# Design review: a nanobody against an IS110-family transposase

The target is an IS116/IS110/IS902 family transposase from Actinomycetes, possibly a single domain of it.

Target sequence: MQLQDNHQQLRTLANHAAPGLQELPGIGPVAAAIIVCAYSQAGRIRSEAAFAALGGVAPIPASSGNTTRHRLSRAGDRQLNRAFDIIVRTRMISDPTTRTYVARRTAEGMTTRETRRCLKRYVCRSVFRHLQAAA

Starting nanobody (VHH): QVQLVESGGGLVQPGGSLRLSCAASGSKYRLDDMGWYRQAPGEQRESVASMEVLESTRYADSVKGRFTISRDNAKNTVALQMNSLKPEDTAVYYCHASREDDDGEVDYWGQGTQVTVSS

This is the structural model for those sequences.
Amino acid sequence: MQLQDNHQQLRTLANHAAPGLQELPGIGPVAAAIIVCAYSQAGRIRSEAAFAALGGVAPIPASSGNTTRHRLSRAGDRQLNRAFDIIVRTRMISDPTTRTYVARRTAEGMTTRETRRCLKRYVCRSVFRHLQAAA
Amino acid sequence: QVQLVESGGGLVQPGGSLRLSCAASGSKYRLDDMGWYRQAPGEQRESVASMEVLESTRYADSVKGRFTISRDNAKNTVALQMNSLKPEDTAVYYCHASREDDDGEVDYWGQGTQVTVSS
């Protein structure tokens, strides 16, 4: 019956909520839907740093015993983080610009894991800008 | 130790042109992003134009069609061609560069160069 119908519905809804997001490399309907849902549920995200924290890609966690509210929002964080990870892995396979970046950072001495963390932050920044423009 | 050195600012009449240039020295690595910000007295610093490693070139709406950014990655230089200048373009223009490292973004700023558009 209609797995195709679900994807087309997600594509349509995600395009309405965040026009242009699916034009970014590696962002399909499922990832776009996860991103839009996490952004909408989080309320007013005012900065790239706040969105990075929501997606679990911020580089310097200041741990605190008072993290209960962040844990509740981080149910969405884990899906958002996975969406960023899928996007990065897709780009590393299929996006020439990303492959060139990875080659350069490897020649500079970075490990693949370190490079993936940098790429996740760039993806997060790019996604946030698109979400801000759509709002 | 990375240093960004701007040049090309000055006084120009409305409708005129200026070309800003910025050279990054002392970097062991190619900088990921390079661009220009500006700040008028009493205002917040704003992004004017940027060339980012994983993104299309970006311009502030107020300068689209008038300004053109370019860079030479081999020399770590960036330039801003500013045409059809207006009095509201008057500001100190700052060169900015950045790269992501494993523990976060590293940013570099130039000292700034004054652009004054006055009749």

The site is mostly helical and rich in positive charge. Target Arg104, Arg105, Arg117, Arg121, Arg125 and Arg129 share it with Tyr101, Cys118, Tyr122 and the acidic Glu108 and Glu114. All three binder CDR loops make contact.

Numbering runs sequentially along each chain, not by an antibody scheme, and substitutions always belong to the binder. All structures and outcomes here are computed predictions, with no experiment behind them.

## Step 1: p.Asp32Ser + p.Arg58Lys

In CDR1, Asp32 forms salt bridges with target Arg104 and Arg105, and both hydrogen-bonds to and rests against Tyr122. In CDR2, Arg58 lies against target Arg129 despite their like charges.

The variant is predicted to bind far more weakly than the start, which remains the running best. No reliable pose emerges. Losing the aspartate's salt bridges is a plausible cause, but neither substitution is isolated.

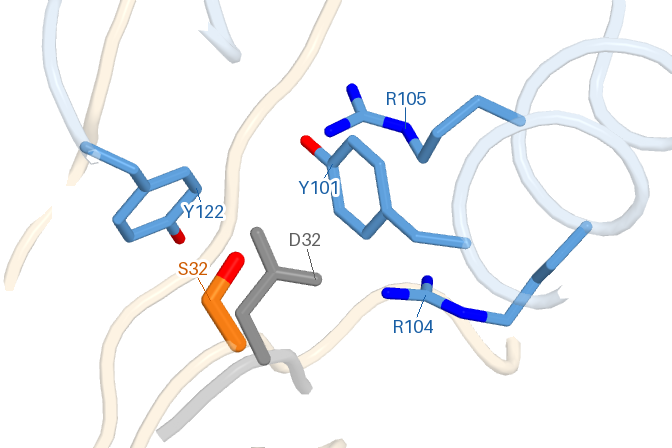
Binder p.Asp32Ser overlaid on the earlier pose, with the old side chain gray, the new one orange, and target Tyr101, Arg104, Arg105 and Tyr122 blue. The close-ups each come from a single predicted structure, whose polar contacts are dashed; the text follows the consensus of the predictions, so the two can differ.

## Step 2: p.Glu55Leu

Glu55 in CDR2 hydrogen-bonds to target Ser126. With leucine, predicted affinity is far lower, and the substitution is dropped. The binder cannot be placed with confidence; perhaps a hydrophobic side chain is ill suited to this polar spot.

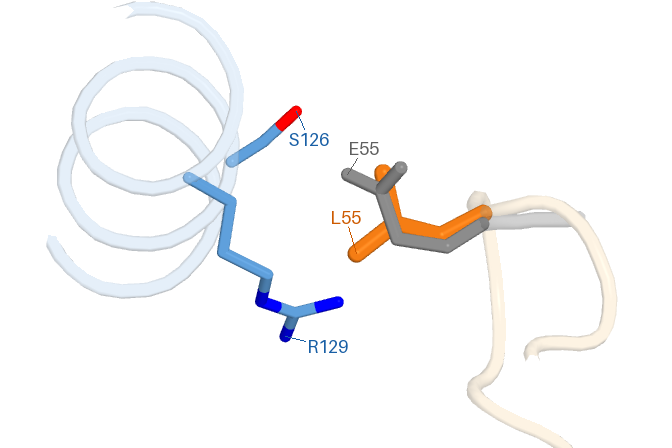
Binder p.Glu55Leu overlaid on the earlier pose, beside target Ser126 and Arg129.

## Step 3: p.Arg99Tyr + p.Asp103Phe

In CDR3, Arg99 pairs with target Glu108 but sits near the like-charged Arg104 and Arg105. Binder Asp103 grazes target Pro59 and Arg121.

Predicted binding is about unchanged, so the start stands. Tyr99 only brushes target Tyr122, binder Phe103 stays peripheral, and the intervening CDR3 residues lose some polar contacts. Relief of repulsion may offset these losses.

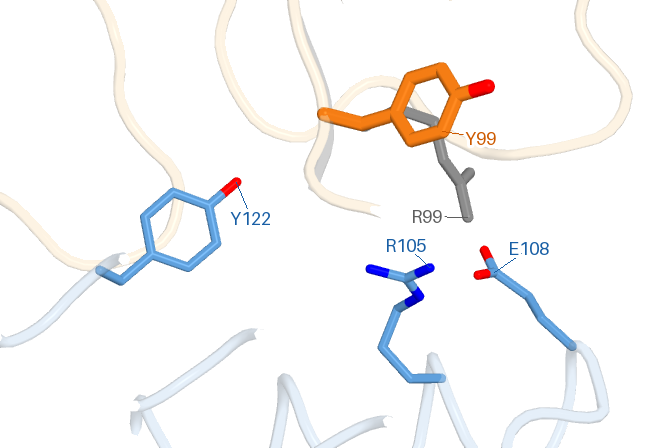
Binder p.Arg99Tyr with target Arg105, Glu108 and Tyr122.

## Step 4: p.Glu100Asp

Glu100 in CDR3 nestles against target Cys118, Arg121 and Tyr122, forms salt bridges with Arg121 and Arg125, and has backbone hydrogen bonds with Arg105 and Tyr122.

Shortening it is expected to hurt badly, and the glutamate stays. There is no dependable pose to inspect. Since aspartate keeps the charge, the missing reach is the likely problem.

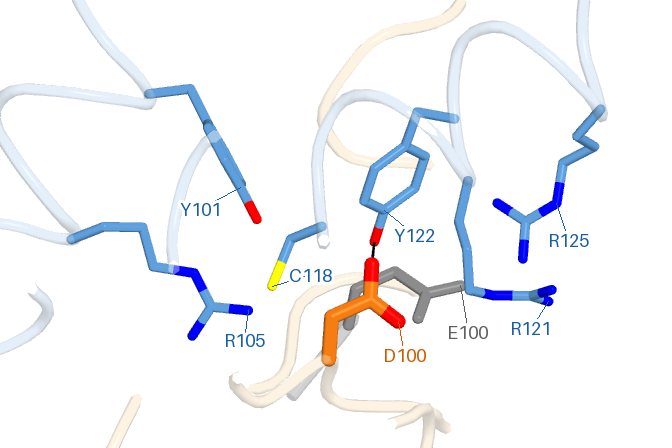
Binder p.Glu100Asp among target Tyr101, Arg105, Cys118, Arg121, Tyr122 and Arg125.

## Step 5: p.Glu100Met

The same glutamate, with its packing and salt bridges, gives way to a long, uncharged side chain. The variant is predicted to bind more tightly and becomes the running best.

Met100 keeps the backbone bonds and the packing against target Cys118, Arg121 and Tyr122. The salt bridges go, as does binder Leu54's contact with target Tyr101. This position appears to value fit above charge, with methionine suiting the cysteine, the aromatic ring and the arginine's hydrocarbon stem.

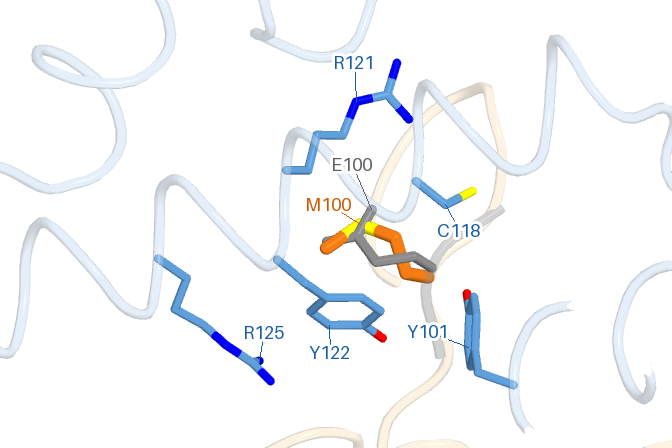
Binder p.Glu100Met among target Tyr101, Cys118, Arg121, Tyr122 and Arg125.

## Step 6: p.Leu31Met

Leu31 in CDR1 has no consistent contact with the target. Predicted affinity stays level with the running best, and the substitution is not kept. Methionine finds no lasting partner either, which probably explains the indifference.

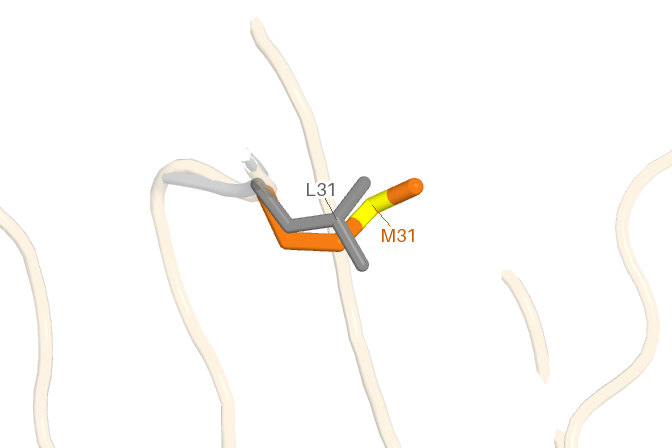
Binder p.Leu31Met, with no target residue near enough to draw.

## Step 7: p.Asp102Ser + p.Asp103Pro

Asp102 in CDR3 has a salt bridge with target Arg117 and a backbone bond with Arg121, but presses against the like-charged Glu114. Binder Asp103 skims target Pro59, Ile60 and Arg121.

The pair makes no clear difference to predicted binding and is set aside. Ser102 retains only the contact with target Glu114, and binder Pro103 brushes the target loop from Pro59 to Ala62. Less repulsion and a new backbone bond between binder Val53 and target Arg125 may compensate for the lost bonds.

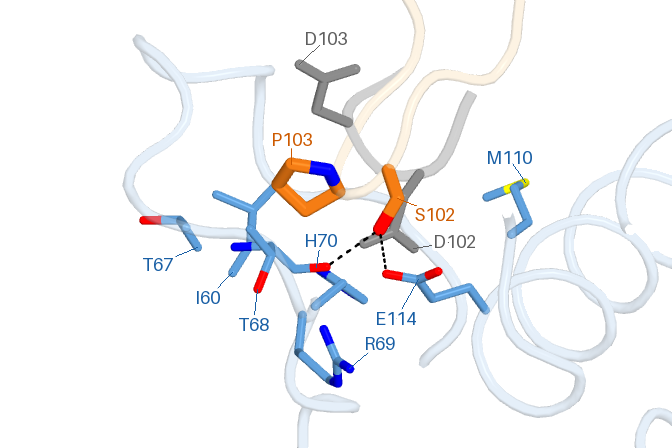
Binder p.Asp102Ser + p.Asp103Pro with target residues including Ile60, Arg69 and Glu114.

## Step 8: p.Asp32Leu

Binder Asp32, the partner of target Arg104, Arg105 and Tyr122, now changes alone. Leucine is predicted to weaken binding and is discarded.

It makes no stable target contact. Binder Asp33 takes over at target Tyr122 and binder Leu54 regains target Tyr101, but binder Val53 and Arg99 lose target Tyr122 and Glu108, respectively. The arginine pair seems to need a carboxylate opposite it.

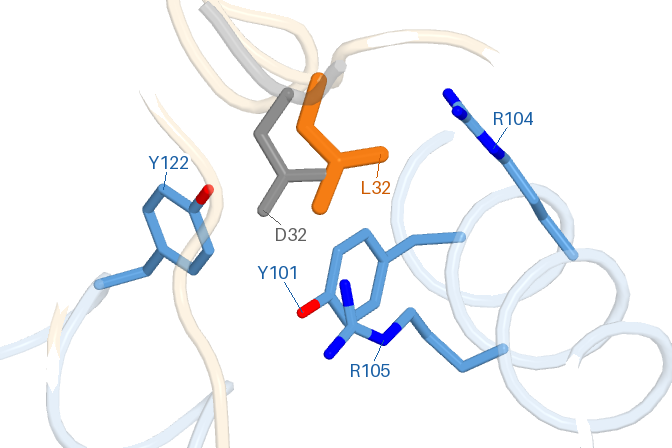
Binder p.Asp32Leu facing target Tyr101, Arg104, Arg105 and Tyr122.

## Step 9: p.Asp32Gln + p.Asp33Glu

Both CDR1 aspartates are replaced by longer residues: Asp32 bridges to target Arg104 and Arg105, and Asp33 to target Arg125.

The result is a far poorer predicted binder, with no trustworthy pose, and is not kept. Lost charge at position 32 would fit step 8, although the extra length at 33 may contribute.

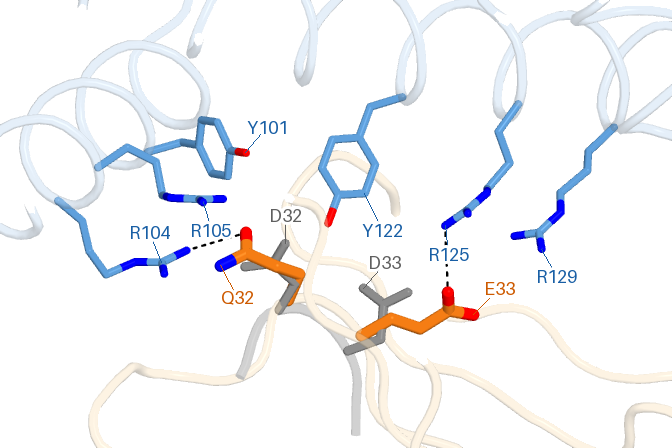
Binder p.Asp32Gln + p.Asp33Glu with target residues including Arg104, Arg105, Tyr122 and Arg125.

## Step 10: p.Glu55Lys

This reverses the charge of the CDR2 residue that hydrogen-bonds to target Ser126. Predicted affinity is about the same, and the running best stands.

Lys55 only grazes that serine, while binder Leu54 regains target Tyr101. Read with step 2, this suggests that polarity matters more here than the hydrogen bond or the sign of the charge.

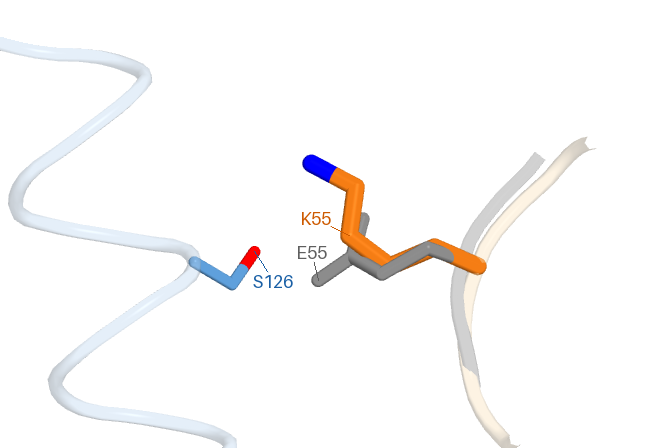
Binder p.Glu55Lys beside target Ser126.

## Step 11: p.Leu54Glu

Leu54 in CDR2 rests against target Thr97, Thr98 and Tyr122. The glutamate variant is predicted to bind much more weakly, so leucine stays.

Glu54 trades that packing for a salt bridge with target Arg125. Even on this basic surface, an added charge pair apparently cannot replace the hydrophobic contact.

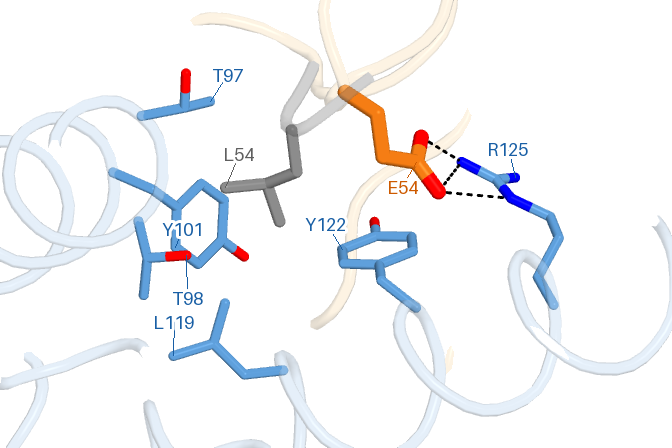
Binder p.Leu54Glu with target Thr97, Thr98, Tyr101, Leu119, Tyr122 and Arg125.

## Step 12: p.Asp101Tyr

Asp101 in CDR3 makes a salt bridge with target Arg105 and a backbone bond with target Arg121. Tyrosine is expected neither to help nor to hurt, and is not adopted.

The backbone bond survives, but the bridge goes and binder Asp32 loses target Tyr122. The charge at binder position 101 therefore looks dispensable.

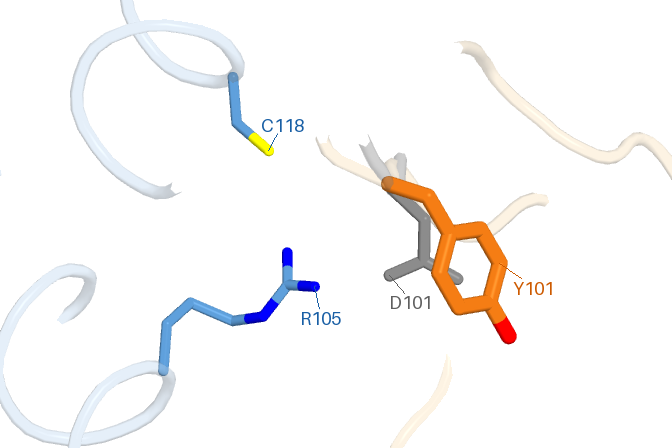
Binder p.Asp101Tyr near target Arg105 and Cys118.

## Step 13: p.Val53Ser + p.Met100Tyr

Val53 in CDR2 leans on target Tyr101 and Tyr122, and binder Met100 on target Cys118, Arg121 and Tyr122.

Predicted affinity is far lower, and the pair is dropped. No convincing pose is found. Serine may forfeit nonpolar packing, or tyrosine may be too bulky; the effects cannot be separated.

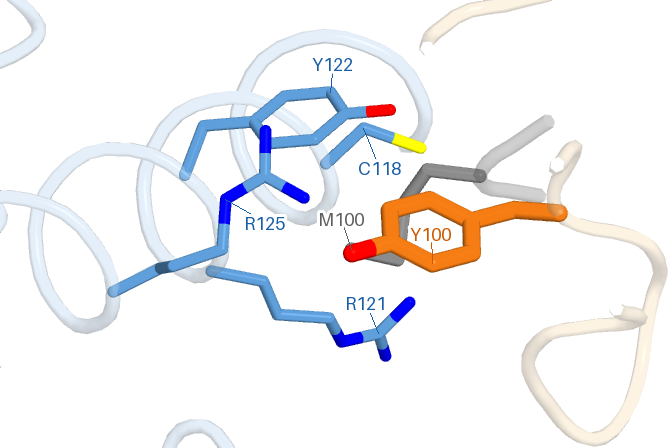
Binder p.Met100Tyr overlaid on the earlier pose, with target Cys118, Arg121, Tyr122 and Arg125.

## Step 14: p.Asp103Leu

Binder Asp103 makes glancing contact with target Pro59, Ile60 and Arg121. Leucine leaves predicted binding essentially unchanged and is not kept. It merely brushes target Pro59, probably burying too little surface to matter.

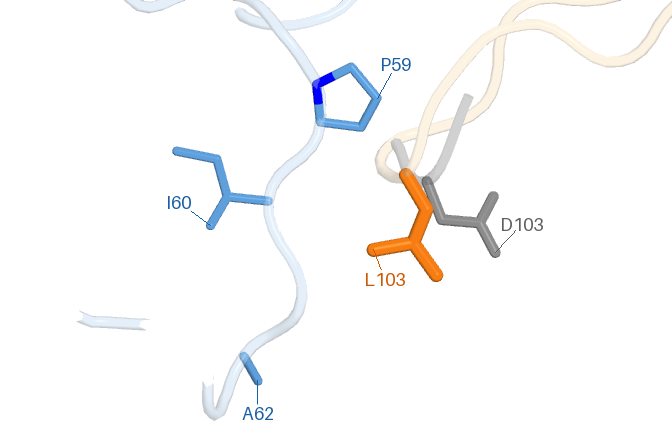
Binder p.Asp103Leu near target Pro59, Ile60 and Ala62.

## Step 15: p.Tyr29Asn

Tyr29 in CDR1 lies against target Glu108. The variant is a comparable predicted binder, and the running best holds. Asparagine keeps the same contact, suggesting that the aromatic ring is unnecessary.

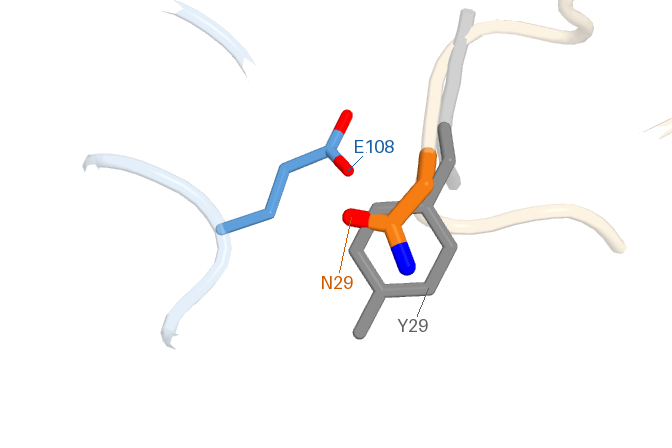
Binder p.Tyr29Asn beside target Glu108.

## Step 16: p.Glu55Asp + p.Asp101Asn

Binder Glu55, bonded to target Ser126, is shortened. Binder Asp101, linked to target Arg105 and Arg121, loses its charge. Together the substitutions are predicted to strengthen binding, and both join Met100 in the running best.

Asp55 lightly touches target Ser126 and Arg129. Binder Asn101 keeps the backbone bond with target Arg121 but loses the salt bridge, and binder Leu54 regains target Tyr101. That packing also returns in step 10 without benefit, so the contacts do not explain the gain, and neither substitution can take sole credit.

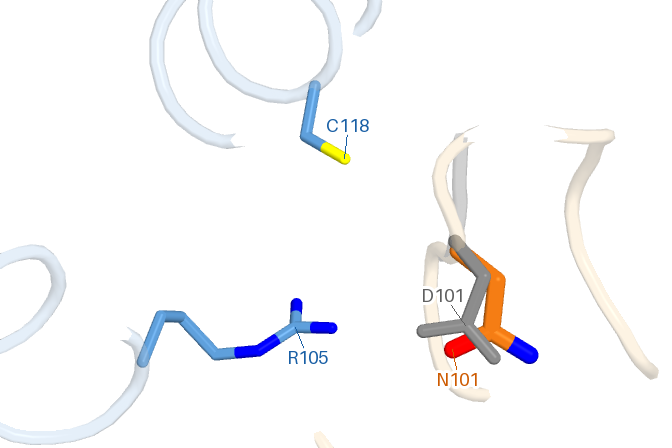
Binder p.Asp101Asn near target Arg105 and Cys118.

## Step 17: p.Leu31Met

Binder Leu31 still lacks a regular target partner in the new running best. Predicted affinity again holds level, and leucine stays. Methionine remains uninvolved, and binder Asp102 loses a salt bridge with target Arg121 at no evident cost.

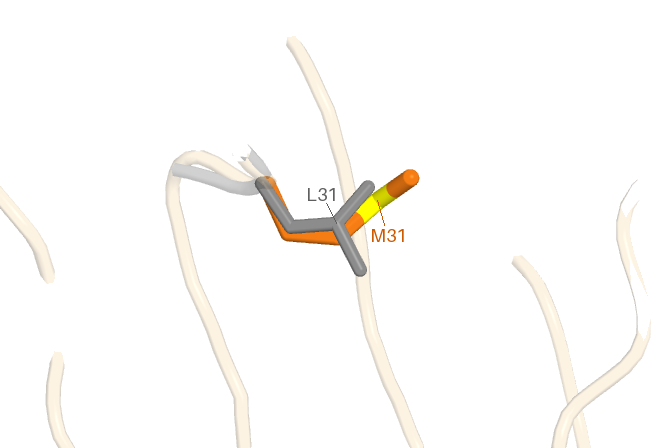
Binder p.Leu31Met, with no target residue within drawing range.

## Step 18: p.Asp103Ser + p.Glu105Arg

In CDR3, Asp103 skims target Pro59, Ala62 and Arg121, while Glu105 forms a salt bridge with target Arg125. Predicted binding is much the same, and the pair is not carried forward.

Binder Ser103 stays marginal. The new arginine sits near the like-charged target Arg125 but pairs with target Glu48. Binder Glu52, Val53 and Asp55 all gain contacts with target Arg125, which may make up for the lost bridge.

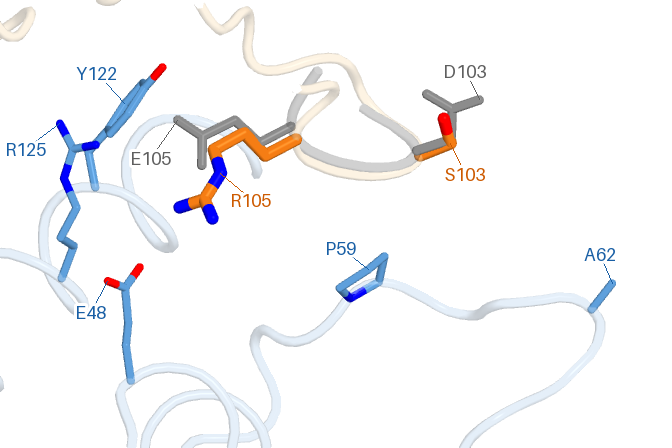
Binder p.Asp103Ser + p.Glu105Arg with target Glu48, Pro59, Ala62, Tyr122 and Arg125.

## The final design

The best design overall carries p.Glu55Asp + p.Glu100Met + p.Asp101Asn. It is predicted to bind far more tightly than the start, and its interface is modelled with confidence.

Final sequence: QVQLVESGGGLVQPGGSLRLSCAASGSKYRLDDMGWYRQAPGEQRESVASMEVLDSTRYADSVKGRFTISRDNAKNTVALQMNSLKPEDTAVYYCHASRMNDDGEVDYWGQGTQVTVSS

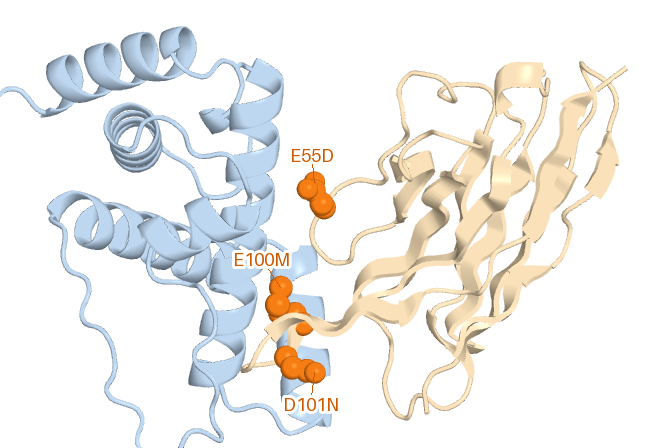
The whole final complex, with the target pale blue, the binder pale orange and side chains that differ from the start as orange spheres.

## What this target wants from a binder

The predictions favor a nonpolar core flanked by acids. Binder position 100 does best with a long, flexible side chain such as methionine against target Cys118, Arg121 and Tyr122. Binder Val53 and Leu54 cover target Tyr101 and Tyr122, with the leucine also reaching target Thr97 and Leu119. Of those two, only Leu54 is tested alone.

Among the acids, binder Asp32, facing target Arg104 and Arg105, has the clearest support. Binder Asp33 and Glu52 pair with target Arg125 and Arg129, though their individual worth is untested. The predictions also favor a hydrophilic residue at binder position 55, with Asp55 alongside Asn101 the best combination seen.

Avoid shortening binder position 100 to aspartate, putting an acid at 54, removing the carboxylate at 32 or placing leucine at 55. Positions 29, 31, 99, 102, 103 and 105 tolerate the substitutions tried, some only in pairs, without predicted gain. Despite the target's many arginines, salt bridges alone are a poor guide: both steps that raise predicted affinity remove an acid from the binder.